Q: The target is bacterial acyl carrier protein: MSSVESVKIEVFSQISQQLENSSLIVTDDMPLIGGGSVLDSMKLVGLCLALEDKATEIGFDFDWTSDAAMSRSRSMFRTAGSLAAEFISQMESKI

The starting minibinder is: SIYVRIFARLFEHNAELLGDPDAAFAIAFFEAAGIIEEVLEDEREAEGGTEAALRRYKRKKRELLREVHREGVKILDEYVARKRAQQ

Modelled complex:
Amino acid sequence: MSSVESVKIEVFSQISQQLENSSLIVTDDMPLIGGGSVLDSMKLVGLCLALEDKATEIGFDFDWTSDAAMSRSRSMFRTAGSLAAEFISQMESKI
Amino acid sequence: SIYVRIFARLFEHNAELLGDPDAAFAIAFFEAAGIIEEVLEDEREAEGGTEAALRRYKRKKRELLREVHREGVKILDEYVARKRAQQ
């Protein structure tokens, strides 16, 4: 299992922990914002804080609050897959 | 902290303006987060941009964002409960 794949699994695990209904399976296409989203704003913020903690454990700083991150936020939060891709992209920029 | 009070003011204003407490929470949180970052960056710059100043910046930011989130959840819950009681 690649280190990238294991990081994606961990991101999906963090999303799952925000969900109170344990029967939901996190998939690439699961919407995180909008009318179909399983997360309210409180949970979405909580998820990003948990991902900051995970990034620190890995050795990088996950940026989701800066002006640059906010301009990407619509594509980043579209689905579980896009959030994981952004997290991994930031991780990989840190050699 | 003063950041919780800033959040609370922004939240109440936007919740009344928009009629959407969930949207108001997001707006208030990101505005408070931006203020926290601005203040802490000014403090880090005043300390000379050392590695110790950067570590202090990261620690303070982490602590403050989590405080605002924790207290913000309570503020949202209390707001919704208050509006229900006013029906």

A: All structures here are modelled, so every effect on binding is a prediction rather than a measurement.

Q: Round 1 makes F30->D in the binder's second helix, where F30 rests against the target's W64 and M70. What happens?

A: The mutation is predicted to destabilize the complex severely, and no reliable binding pose emerges. A short, charged aspartate probably cannot cover this nonpolar patch, and it is costly to bury.

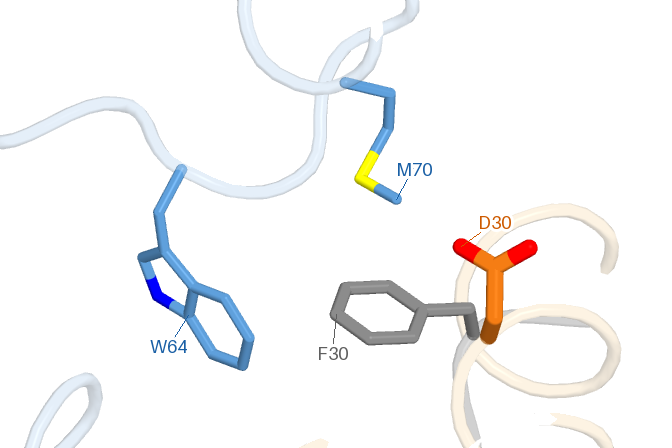
F30->D beside target W64 and M70, with the old side chain gray, the new one orange and target residues blue. Dashes in these pictures mark polar contacts in a single prediction; a bond that most other predictions lack is treated as absent in the text.

Q: Round 2 pairs H69->W with V73->W in the third helix. H69 hydrogen-bonds to the backbone of target M42 and touches target V45 and L49, while V73 lies against M42.

A: A large destabilization is predicted, again without a dependable pose. Two bulky indoles may crowd the surface around M42, though neither can be blamed separately.

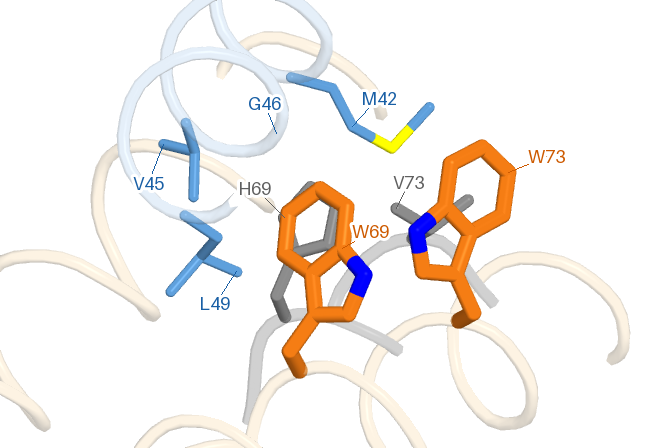
H69->W and V73->W with target M42, V45, G46 and L49.

Q: What about round 3, D22->N and F25->M in the second helix? D22 hydrogen-bonds to target S41 beside target D40, and F25 covers target S41, M42 and V45.

A: Together they are predicted to destabilize the complex greatly, so the starting design remains the running best. The pose is too uncertain to read contacts from. Losing the broad phenyl ring is a plausible cause, but this round does not isolate it.

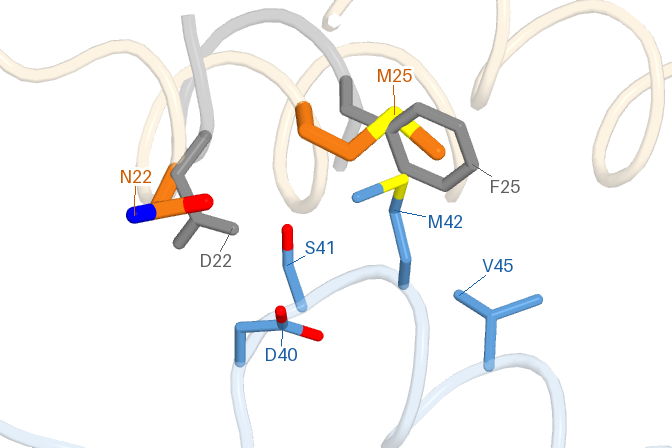
D22->N and F25->M with target D40, S41, M42 and V45.

Q: Round 4 is L76->H, at a third-helix leucine that leans on target M42.

A: This is predicted to stabilize the complex strongly, and it becomes the running best. Histidine touches the same methionine, so the contacts alone don't explain the gain. One possibility is that a polar ring suits the methionine sulfur while tolerating water better than leucine does.

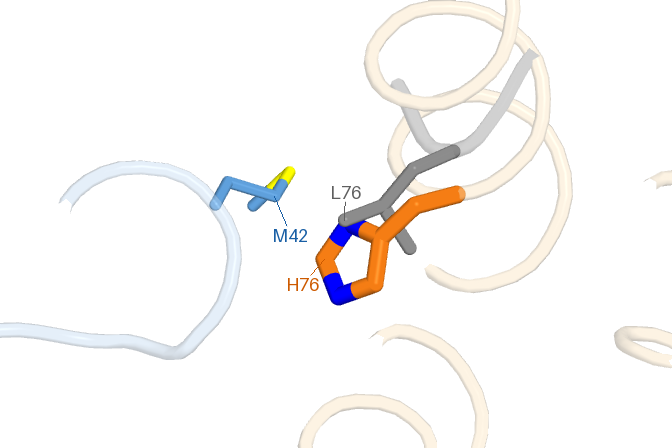
L76->H next to target M42.

Q: In round 5, F29->I replaces a second-helix ring that contacts target V45 and W64. How does it fare?

A: It is predicted to destabilize the complex, so F29 stays. Isoleucine reaches both partners, but probably fits against the tryptophan less well than an aromatic ring. Binder R66 also loses its salt bridge to target E52, although binder F30 and K58 gain packing against target T65 and D61, respectively.

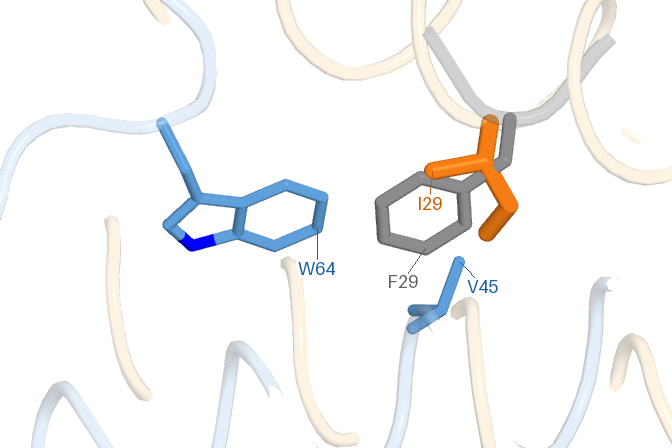
F29->I with target V45 and W64.

Q: Round 6 tries H76->R, changing the histidine that sits against target M42.

A: Arginine is predicted to destabilize the complex, and H76 is kept. The M42 contact survives, so the reason is uncertain. A flexible, charged chain may be a poorer partner for methionine here than a ring.

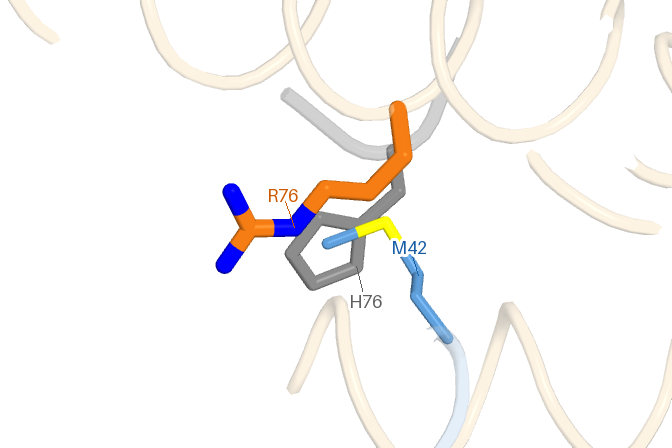
H76->R next to target M42.

Q: Round 7 combines E37->Q and R62->S. In the second helix, E37 touches and hydrogen-bonds to target T65; in the third, R62 forms a salt bridge with target D53.

A: Predicted stability is about the same, and neither mutation is kept. Q37 retains the hydrogen bond and touches target S66. S62 gives up the salt bridge and only grazes target E52. Elsewhere, binder K58 gains packing against target D61, and binder F25 loses target V45. The bridge may be dispensable because binder R66 also pairs with D53.

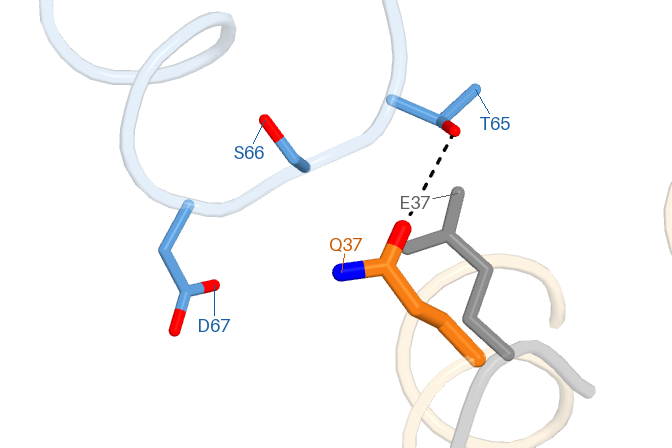
E37->Q with target T65, S66 and D67.

Q: Round 8 brings L65->Y and H76->Y to the third helix. L65 only brushes target L49, E52 and T65, and H76 contacts target M42.

A: The pair leaves predicted stability essentially unchanged, so the running best stands. Y65 settles against L49 and T65 and hydrogen-bonds to T65, while Y76 keeps M42. The added contacts may only repay the cost of accommodating a larger side chain.

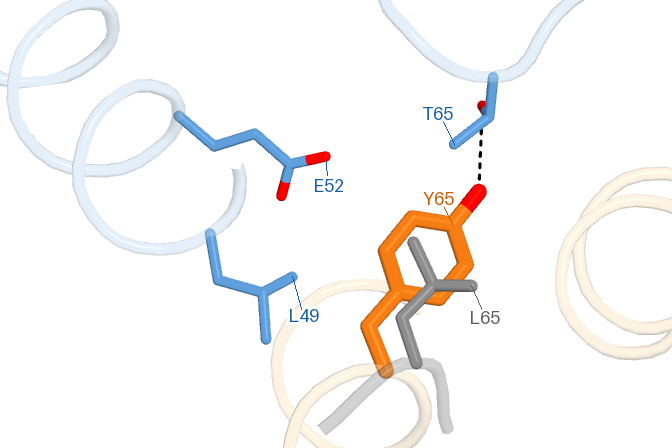
L65->Y with target L49, E52 and T65.

Q: And round 9, A26->L with D77->N? A26, in the second helix, hardly reaches target S41, and D77, in the third, hardly reaches target M42.

A: These are predicted to stabilize the complex, and both join the running best. L26 fits against target S41 and L44, N77 stays at the margin, and binder F30 gains contact with target T65. Leucine plausibly fills space that alanine leaves empty, but removing the charge at 77 could also contribute.

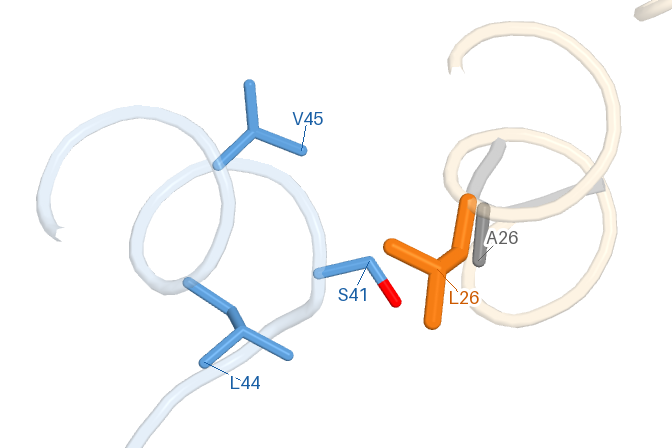
A26->L with target S41, L44 and V45.

Q: Round 10 makes F25->M and R62->K. F25 spans target S41, M42 and V45, and R62 pairs with target D53.

A: The prediction is a strong destabilization, and both are dropped. K62 keeps the salt bridge, but M25 no longer reaches V45. Binder L65 also loses its packing against target L49, and binder R66 its bridge to target E52. Since round 3 shares F25->M, the missing ring is the likelier cause.

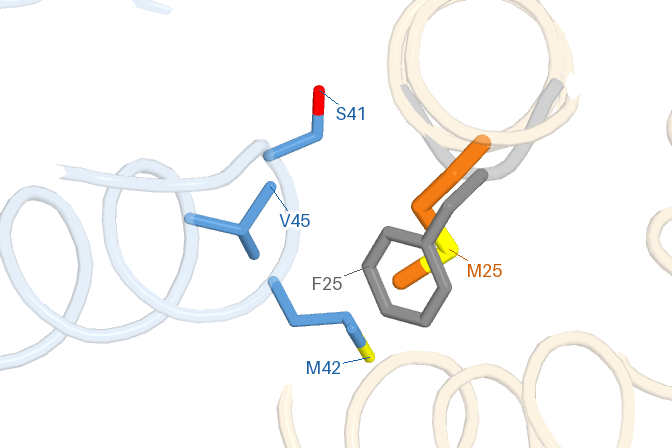
F25->M with target S41, M42 and V45.

Q: Round 11 has F30->Y and K61->R. F30 now touches target W64, T65, M70 and F77, while K61, in the third helix, just skims T65.

A: This combination is predicted to stabilize the complex and is carried forward. Y30 keeps those partners except F77. R61 hydrogen-bonds to T65 and forms a salt bridge with target E52, as binder R66 loses its own bridge to E52 and binder L26 eases away from target L44. Arginine's branched tip may help by serving two polar partners, though the credit cannot be divided between the mutations.

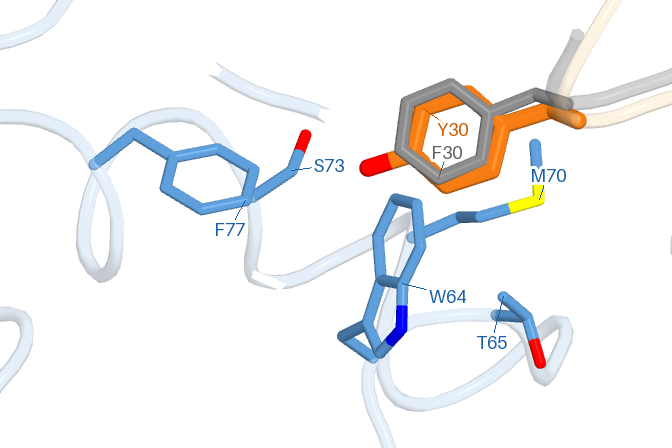
F30->Y with target W64, T65, M70, S73 and F77.

Q: What follows from F25->L and H69->F in round 12? F25 covers target S41, M42 and V45; H69 bonds to the M42 backbone and touches target V45 and L49.

A: They are predicted to destabilize the complex sharply and are not kept. L25 loses V45. F69 lies across target M42, V45, G46 and L49 but cannot make the hydrogen bond. Binder L65 slips off L49, while binder Y30 gains a hydrogen bond to the backbone of target W64. Either the lost ring at 25 or the lost bond at 69 could be responsible.

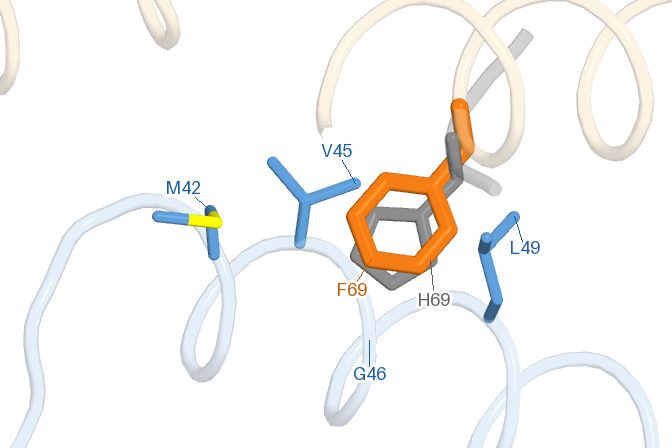
H69->F with target M42, V45, G46 and L49.

Q: Round 13 changes only that histidine, with its bond to the target's M42 backbone: H69->Y.

A: Little change in stability is predicted, and H69 stays. Tyrosine touches the same target residues as phenylalanine while preserving the hydrogen bond. That suggests a somewhat larger ring is tolerated here, at least when it carries a donor.

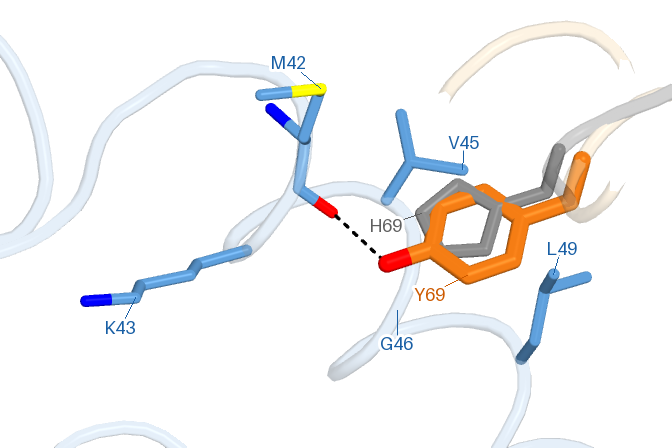
H69->Y with target M42, K43, V45, G46 and L49.

Q: Round 14 is H13->E, at a first-helix position with no consistent target contact.

A: The mutation is predicted to be neutral and is set aside. Glutamate makes no lasting contact either, presumably because the position lies outside the interface.

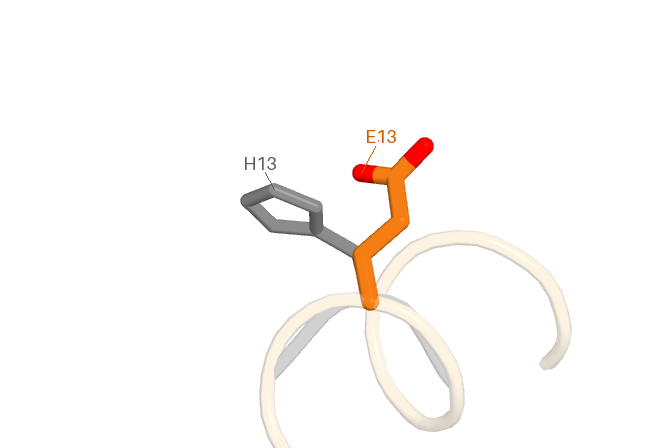
H13->E, with no target residue near enough to be drawn.

Q: In round 15, R62->H replaces the arginine that forms a salt bridge with target D53. What is the effect?

A: The complex is predicted to be about as stable as before, so R62 remains. Histidine nestles against target L49, E52 and D53 and hydrogen-bonds to both acids, which may offset the lost bridge.

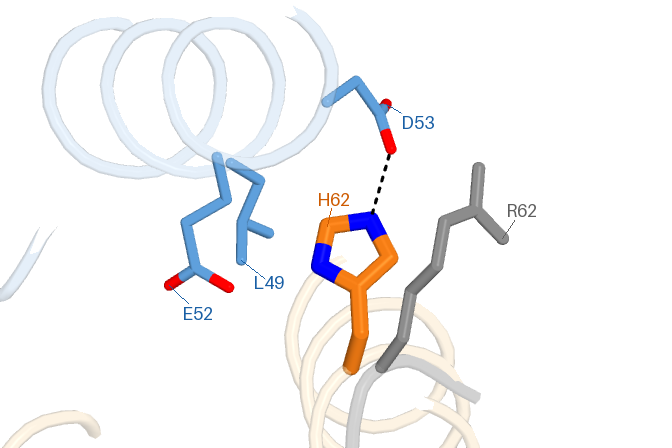
R62->H with target L49, E52 and D53.

Q: Round 16 takes H76->Y by itself, at the contact with target M42.

A: Predicted stability holds level, and the running best keeps histidine. Tyrosine also rests on M42. With leucine and arginine both faring worse than histidine, this position seems to prefer an aromatic ring.

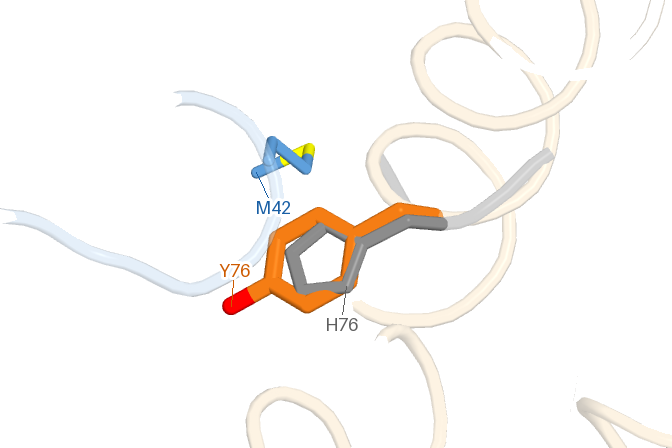
H76->Y next to target M42.

Q: Round 17 makes V73->K, at the valine that also touches target M42.

A: It is predicted neither to stabilize nor to destabilize the complex appreciably, and V73 stays. Lysine maintains the contact, perhaps through its hydrocarbon stem while the charged end stays in water.

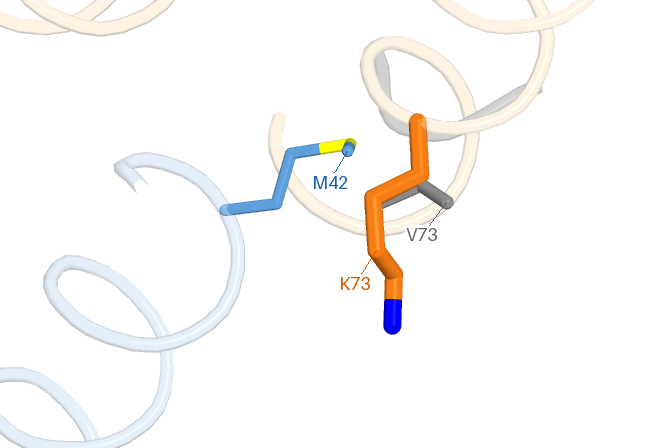
V73->K next to target M42.

Q: Round 18 joins D22->N with L26->M. D22 hydrogen-bonds to target S41 near the like-charged target D40, and L26 now only grazes target S41, L44 and V45.

A: No real change in stability is predicted, and neither is adopted. N22 keeps the S41 hydrogen bonds without the charge repulsion, and M26 sits closer against S41, L44 and V45. The contacts don't explain why this brings no gain. Asparagine's being tolerated here does point further toward F25->M as the trouble in round 3.

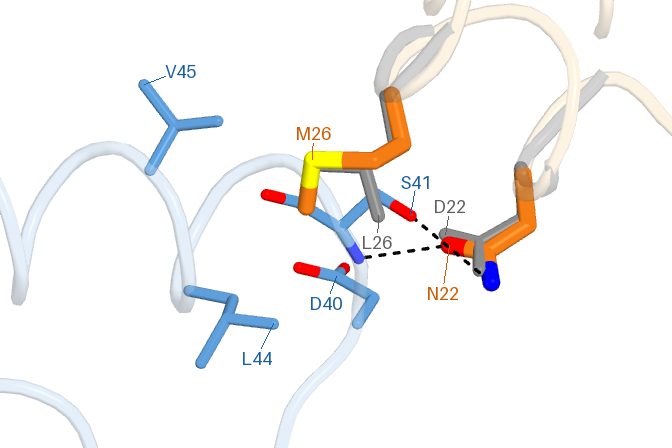
D22->N and L26->M with target D40, S41, L44 and V45.

Q: Which design comes out best overall?

A: The round 11 design, which carries A26->L, F30->Y, K61->R, L76->H and D77->N. Together these are predicted to stabilize the complex greatly relative to the start, and the interface is modelled with confidence.

Its sequence is: SIYVRIFARLFEHNAELLGDPDAAFLIAFYEAAGIIEEVLEDEREAEGGTEAALRRYKRKRRELLREVHREGVKIHNEYVARKRAQQ

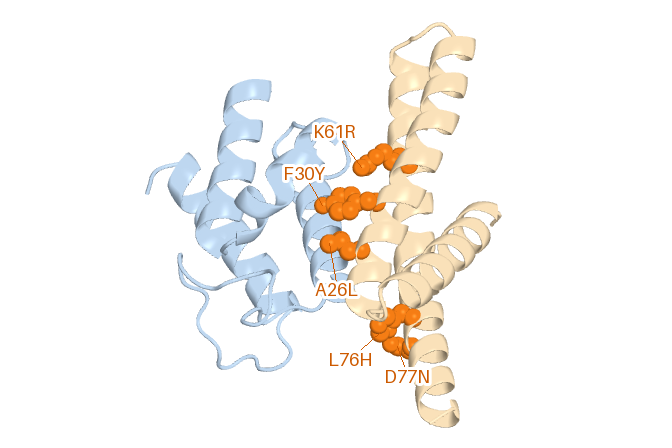
The whole final complex, with the target pale blue, the binder pale orange and side chains that differ from the start as orange spheres.

Q: What does this target want from a binder?

A: The predictions favor aromatic rings along the binder's second helix, covering the target's nonpolar surface: F25 over M42 and V45, F29 over V45, L49 and W64, and phenylalanine or tyrosine at 30 against W64 and M70. On the third helix they favor histidine or tyrosine at both 69, to hydrogen-bond to the backbone of target M42, and 76, to lie against that same residue.

Around this core, the favored design places hydrogen-bonding side chains at binder 22 and 37 for target S41 and T65, and basic ones at binder 58, 61, 62 and 66 for the target's acidic E52, D53 and D61. Arginine at 61 and a larger nonpolar residue at 26 may help, though each gain comes with a second mutation. Binder positions 62 and 73 accept some variety.

The predictions argue against aspartate at 30, isoleucine at 29, leucine or arginine at 76, tryptophans at 69 and 73 together and, judging from paired mutations, giving up the ring at 25.